Side-chain swaps in a minibinder against a DUF2199 domain-containing protein

The target is a DUF2199 domain-containing protein from Actinomycetes.

Target sequence: MGNGSHKESGLSKSTWSDADFEEMGWHDATIHGLSVQPTDDLLPRLLFDLDYIVRWVHPVPPATHFSFWVSPVTLVFEDVFDLEGDLDFKGFAVDLEVDRVHRLVPDDARPNFAPCPLWHIEGHAFDLKFRASGFRQYFRQAPSLVSRQALPYAERGGCGFTELGFS

Starting binder sequence: SNSRKGADGTPEEQKEMVDHIREKLKRHLAYVKAAIAAGDTATLARLKEKFKYFLYYLDDNPDIQALLTAEVKALIAELKELLFG

This is the structural model for those sequences.
């Protein structure tokens, strides 16, 4: 594969954070894993293994279908609490596809408190709400131009929660 | 953590949750004391920020806060003294 191909995706860096939230969008991202991880300190972390769509590419005739620049990512939320919601795996071939991620920053800051945003991850087969101080997202591979919004298991390197961006 | 059931759990489940909070606070207190003794201001700043998020959690969950024991409240008070002084 050509070394310059992933630069056409427009991805500027392989590690992103909640400071970048306004530039990010998880629409149509497929979640492959979810992990609640205890920490050595107070509040646990919530991790997602997902396929992040960096860029939608309009078809060029004679092609009629979109192409997608996609990367497998580890999305890590820090200092997580009040996690609630549902998951529905009863449907045939259910993909945990994200529709939207919302962030609501509380305006009730008080002395000796650090306000935690409310995160709402809504999708077709799930709805999750939780508080977290912020996130980091690690792009585990350079984005690949593919004909589907999700990566095949082997091409994405399986499922995992490695917190390291590609170099 | 038994936060899934919170204050709606049985008395045994509530006690397990409060015991878990106590153990987490004991550990945090030990980390704070070690950072102070080492003069590790970066670690101390991180531990202070983590504690502020935990205090927000308690404020956001008054029913859980109401279940805390005198021992847990004393741990919180000691952490407040060390971190906010």

Every binding outcome here is computed from predicted structures, and nothing is measured.

Variant 1 carries p.Lys52Arg in binder helix 2, and predicted binding holds steady. The lysine lies against target Asn112, Phe113 and Ala114, with a backbone-to-backbone hydrogen bond to Ala114. Arginine still touches Phe113 and Ala114 and bonds to the Phe113 backbone instead, apparently an even exchange. The starting design remains the incumbent, the best design so far and the parent of the next variant.

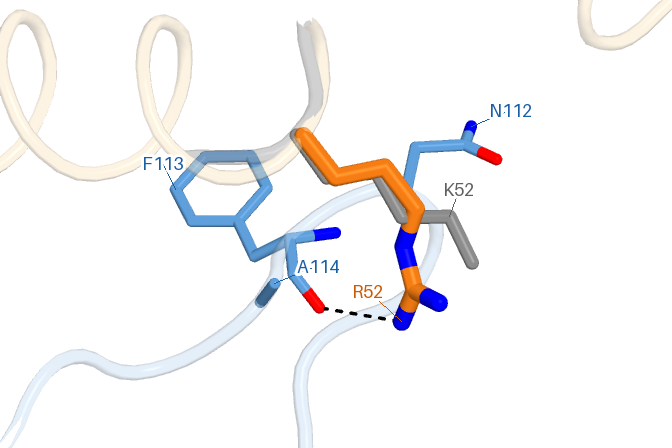
The p.Lys52Arg swap, with the old side chain in gray, the new one in orange, and target Asn112, Phe113 and Ala114 in blue. Each close-up shows one of several predicted models, with close polar atoms joined by dashes; only those that persist from model to model count as bonds in the text.

Variant 2, p.Tyr57Met in helix 2, is predicted to be better than the incumbent. Tyrosine contacts target Phe81, whereas methionine reaches both Phe81 and Leu43. A flexible nonpolar chain may fit this hydrophobic patch more easily than a rigid ring. Binder Lys52 loses its hydrogen bond to target Ala114, but the swap is carried forward.

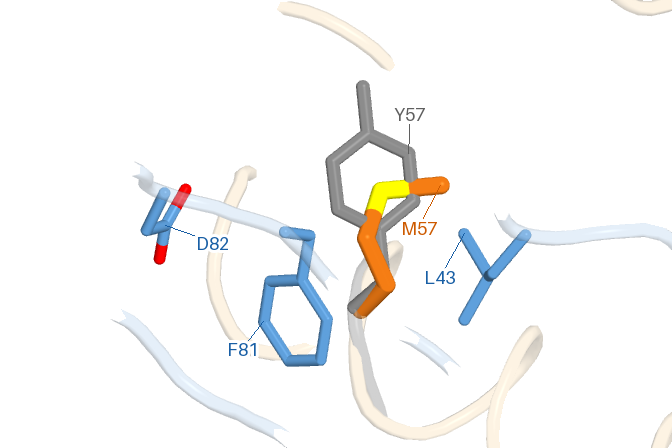
The p.Tyr57Met swap beside target Leu43, Phe81 and Asp82.

With p.Lys50Ile in helix 2, the modelled complex of variant 3 seems far more loosely bound. The lysine forms salt bridges with target Asp41, Glu78 and Asp79. Isoleucine touches target Asp41 and Leu42 but cannot pair with a charge, and binder Arg46 also loses its bridge to Asp41. Leaving this acidic cluster without partners probably outweighs the new hydrogen bonds from binder His28 and Tyr31. Lys50 stays.

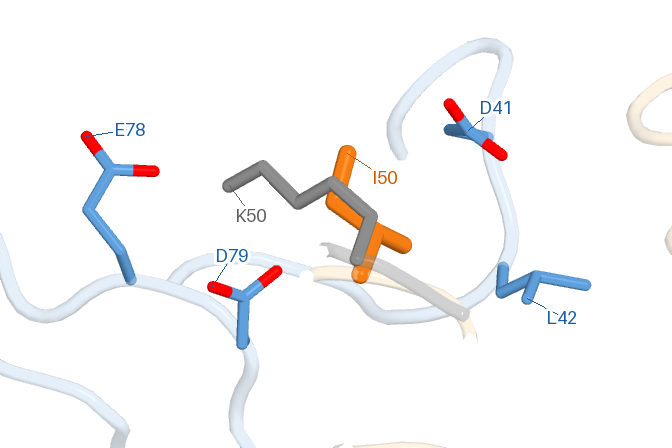
The p.Lys50Ile swap with target Asp41, Leu42, Glu78 and Asp79.

There is reason to expect that p.Tyr53Lys, variant 4, makes binding weaker. At this helix 2 position, lysine keeps the tyrosine's contacts with target Asp79, Ala114, Cys116 and Ser133, and adds a salt bridge to Asp79 and a hydrogen bond to Ser133. The contacts therefore do not explain the result, although partly burying a charge may cost more than these bonds return. The swap is discarded.

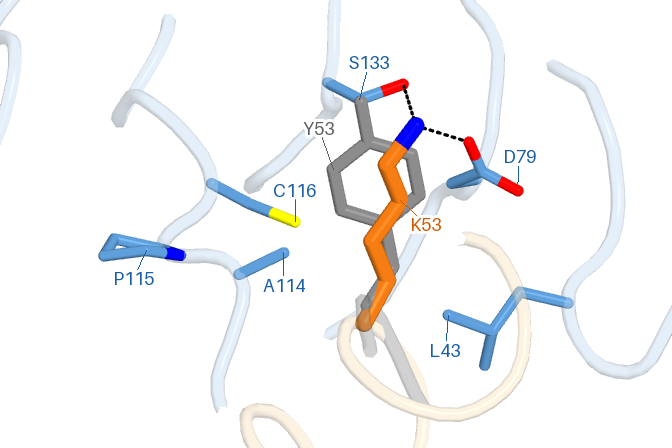
The p.Tyr53Lys swap among target Asp79, Ala114, Cys116 and Ser133.

For variant 5, p.Tyr53Ile, the computed change in binding is an increase. Isoleucine gives up target Ala114 but still meets Asp79, Cys116 and Ser133, while neighboring binder Lys52 gains hydrogen bonds to the backbone of target Pro111 and Ala114. A compact nonpolar side chain may let that loop settle against helix 2. This variant becomes the incumbent.

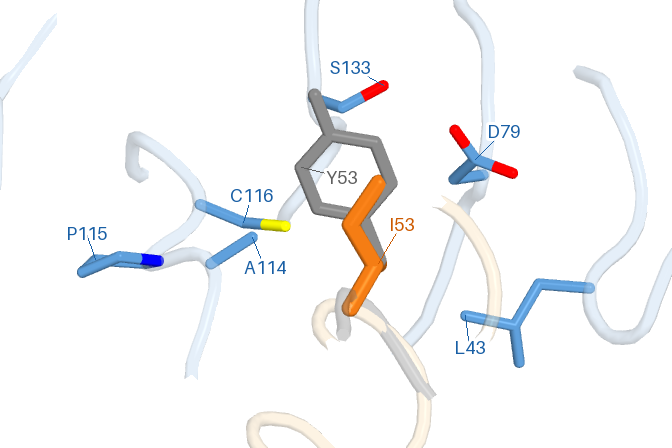
The p.Tyr53Ile swap among target Asp79, Ala114, Cys116 and Ser133.

Variant 6 places p.Phe84Arg in helix 4, and predicted binding drops. The phenylalanine ring rests on target Asn112, whereas arginine finds no lasting partner, and binder Lys52 loses its bond to target Pro111. The ring plausibly helps hold this loop in place, and it is retained.

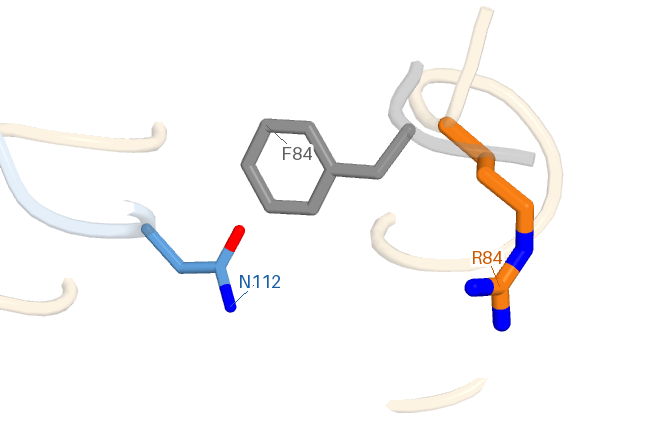
The p.Phe84Arg swap near target Asn112.

Variant 7 combines p.Tyr31Arg in helix 1 with p.Arg46Tyr in helix 2 and is predicted to improve on the incumbent. Binder Tyr31 leans on target Asp40, while Arg31 hydrogen-bonds to that residue's backbone and forms a salt bridge with target Asp41. Binder position 46 trades its own bridge to Asp41 for a hydrogen bond and close packing, and binder Lys50 loses its bridge to the same residue. The acidic loop may prefer this placement of positive charge, but neither swap can be credited alone. Both are carried forward.

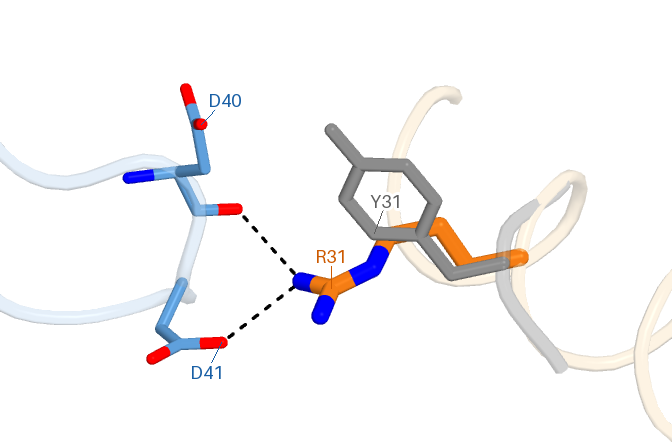
The p.Tyr31Arg swap facing target Asp40 and Asp41.

With p.Leu25Val in helix 1, variant 8 seems just as tightly bound in the prediction. Both side chains only graze target Leu42, so shortening this one probably matters little. The incumbent is unchanged.

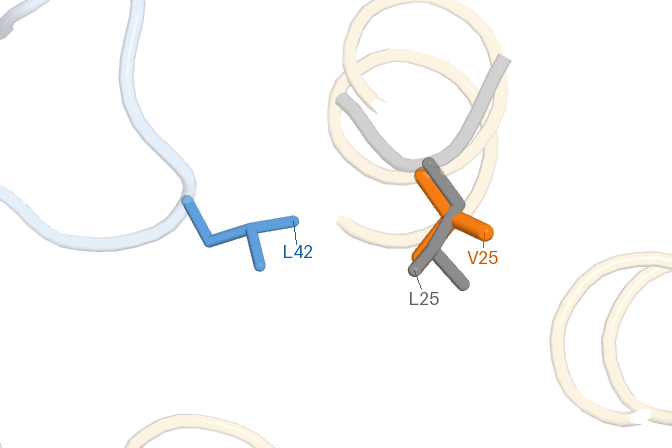
The p.Leu25Val swap near target Leu42.

In variant 9, the helix 2 swaps p.Glu49Leu and p.Lys52Tyr are expected to make binding much weaker. Position 49 loses only a marginal contact with target Ala114. Tyr52 touches target Phe113 and bonds to the Asn112 backbone, but lacks the lysine's bonds to Pro111 and Ala114. Binder Ile53, Leu55 and Tyr56 also lose contact with target Cys116, Phe113 and Ala114, respectively. This suggests a poorer fit along the whole loop, though the effects of the swaps cannot be separated. Neither is kept.

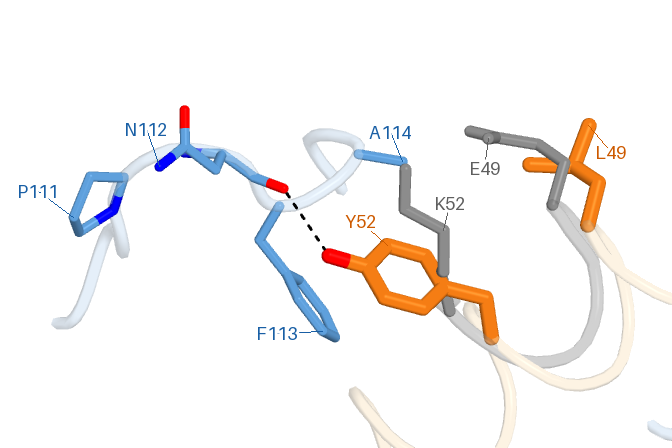
The p.Lys52Tyr and p.Glu49Leu swaps with target Pro111, Asn112, Phe113 and Ala114.

For variant 10, with p.Lys24Glu and p.His28Leu in helix 1, the computed change in binding is a decrease. Binder Lys24 hydrogen-bonds to the backbone of target Thr39 and Asp41, and both original residues press against target Leu42. Their replacements hardly reach the target. Glutamate cannot donate those bonds and may be repelled by the acidic loop, although the leucine could also contribute. The incumbent stands.

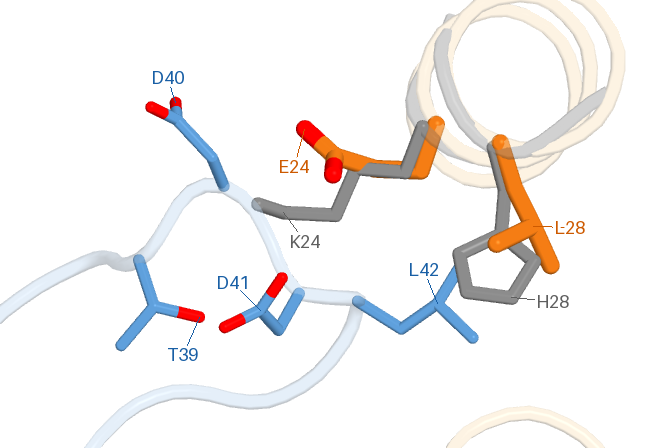
The p.Lys24Glu and p.His28Leu swaps with target Thr39, Asp40, Asp41 and Leu42.

Variant 11 introduces p.Phe54Asp and p.Asp60Glu in helix 2, and predicted binding is about level. Position 54 still contacts target Leu42. Glu60 preserves the salt bridge to target Arg131 without the aspartate's close approach to the like-charged target Asp82. The swaps may each be neutral or may offset one another, and neither is adopted.

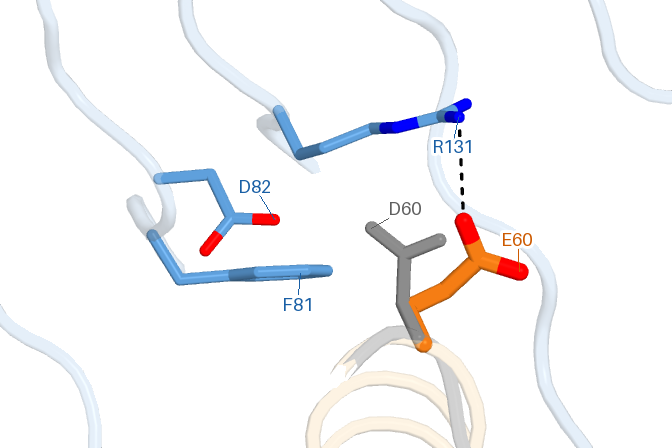
The p.Asp60Glu swap beside target Phe81, Asp82 and Arg131.

Variant 12, pairing p.Asp59Pro in helix 2 with p.Phe84Met in helix 4, is predicted to be worse than the incumbent. Proline loses the aspartate's salt bridge to target Arg110 and most of its contact with Phe113, and the bridge from binder Asp60 to target Arg131 also disappears. Methionine maintains the contact with target Asn112. Lost charge pairs and proline's tendency to distort helices are plausible causes, though neither swap is tested alone. Both are dropped.

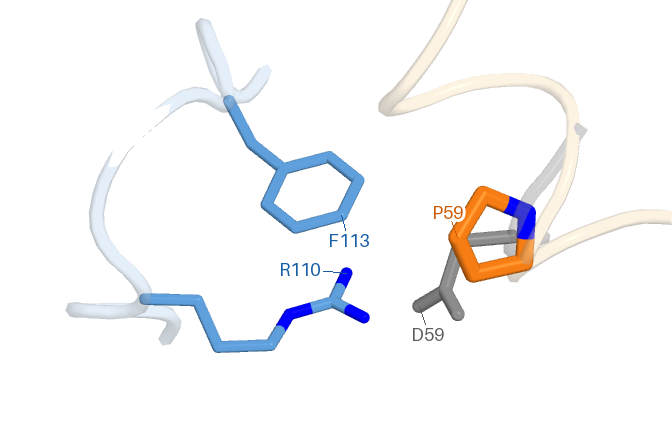
The p.Asp59Pro swap with target Arg110 and Phe113.

With p.Lys24Phe in helix 1 and p.Tyr56Trp in helix 2, the modelled complex of variant 13 seems much looser. Phe24 touches target Asp41 and Leu42 but forfeits the lysine's hydrogen bonds. Binder Tyr56 nestles among target Phe81, Phe113, Ala114, Pro115, Cys116 and Arg131, whereas the larger tryptophan exchanges Ala114 and Arg131 for Pro106, Asp108 and Arg110. The missing bonds, the altered fit of the ring, or both may be responsible. The incumbent is retained.

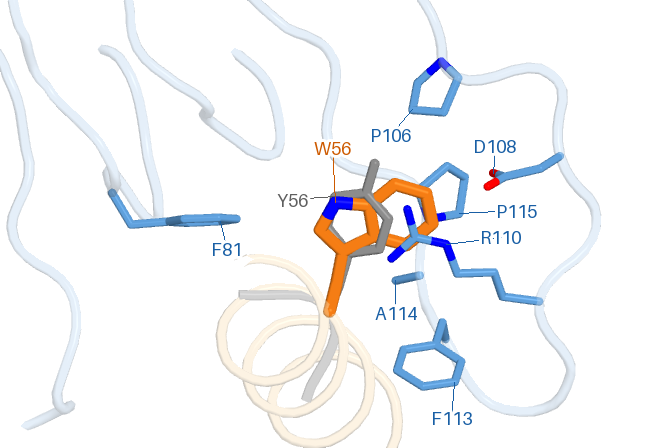
The p.Tyr56Trp swap among target Phe81, Pro106, Asp108, Arg110, Phe113, Ala114 and Pro115.

Variant 14, p.Ala74Ser in helix 4, is expected to bind neither more strongly nor more weakly. Neither residue makes a persistent contact with the target, and the swap is not carried forward.

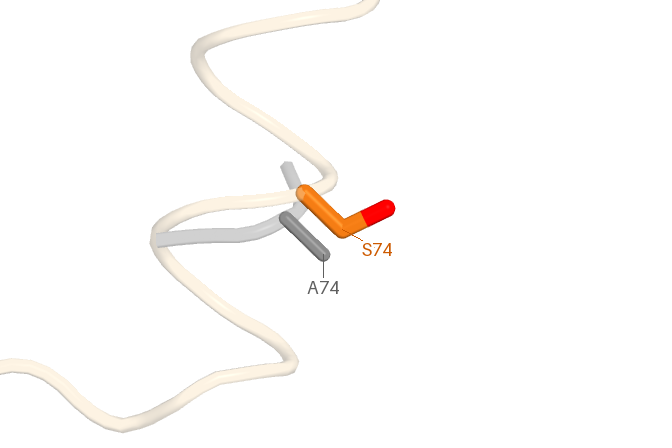
The p.Ala74Ser swap, with no target residue close enough to be drawn.

For variant 15, p.Ile53Met in helix 2, the computed change in binding is a decrease. Methionine keeps the isoleucine's contacts with target Asp79 and Cys116 and also reaches Ser133, so the contacts offer no clear explanation. Taken with the tyrosine and lysine results, this suggests that the site prefers a short, branched side chain to a longer one. Ile53 stays.

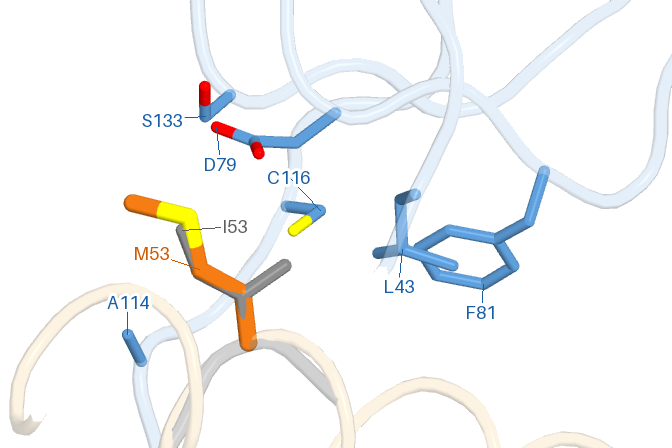
The p.Ile53Met swap among target Asp79, Phe81, Cys116 and Ser133.

The best design overall is variant 7, which carries p.Tyr31Arg, p.Arg46Tyr, p.Tyr53Ile and p.Tyr57Met. It is predicted to bind far better than the starting design, and its interface is modelled with confidence.

Final binder sequence: SNSRKGADGTPEEQKEMVDHIREKLKRHLARVKAAIAAGDTATLAYLKEKFKIFLYMLDDNPDIQALLTAEVKALIAELKELLFG

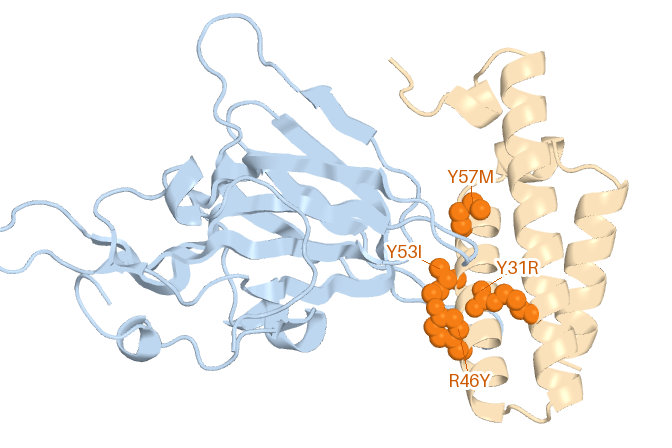
The whole final complex, with the target in pale blue, the binder in pale orange and the side chains that differ from the start as orange spheres.

Against this target, the predictions favor a binder that offers positive charges and hydrogen-bond donors to the acidic loops. Binder Lys24, Arg31 and Tyr46 engage target Thr39 to Asp41, binder Lys50 pairs with target Asp79, and binder His28 and Phe54 cover target Leu42. Along the target loop from Arg110 to Cys116, they favor lysine or arginine at binder position 52, tyrosine at 56 and phenylalanine at 84. Acidic residues at binder positions 59 and 60 meet target Arg110 and Arg131. The clearest single preferences among the gains are for isoleucine at 53, beside target Cys116, and methionine at 57, beside target Phe81.

The predictions argue against replacing the charge at binder position 50 with isoleucine, against long side chains at 53 and against arginine at 84. On the less direct evidence of paired swaps, they also disfavor removing Lys24, placing tyrosine at 52, enlarging the ring at 56 and introducing proline at 59. Small changes at the peripheral positions 25 and 74 make little predicted difference.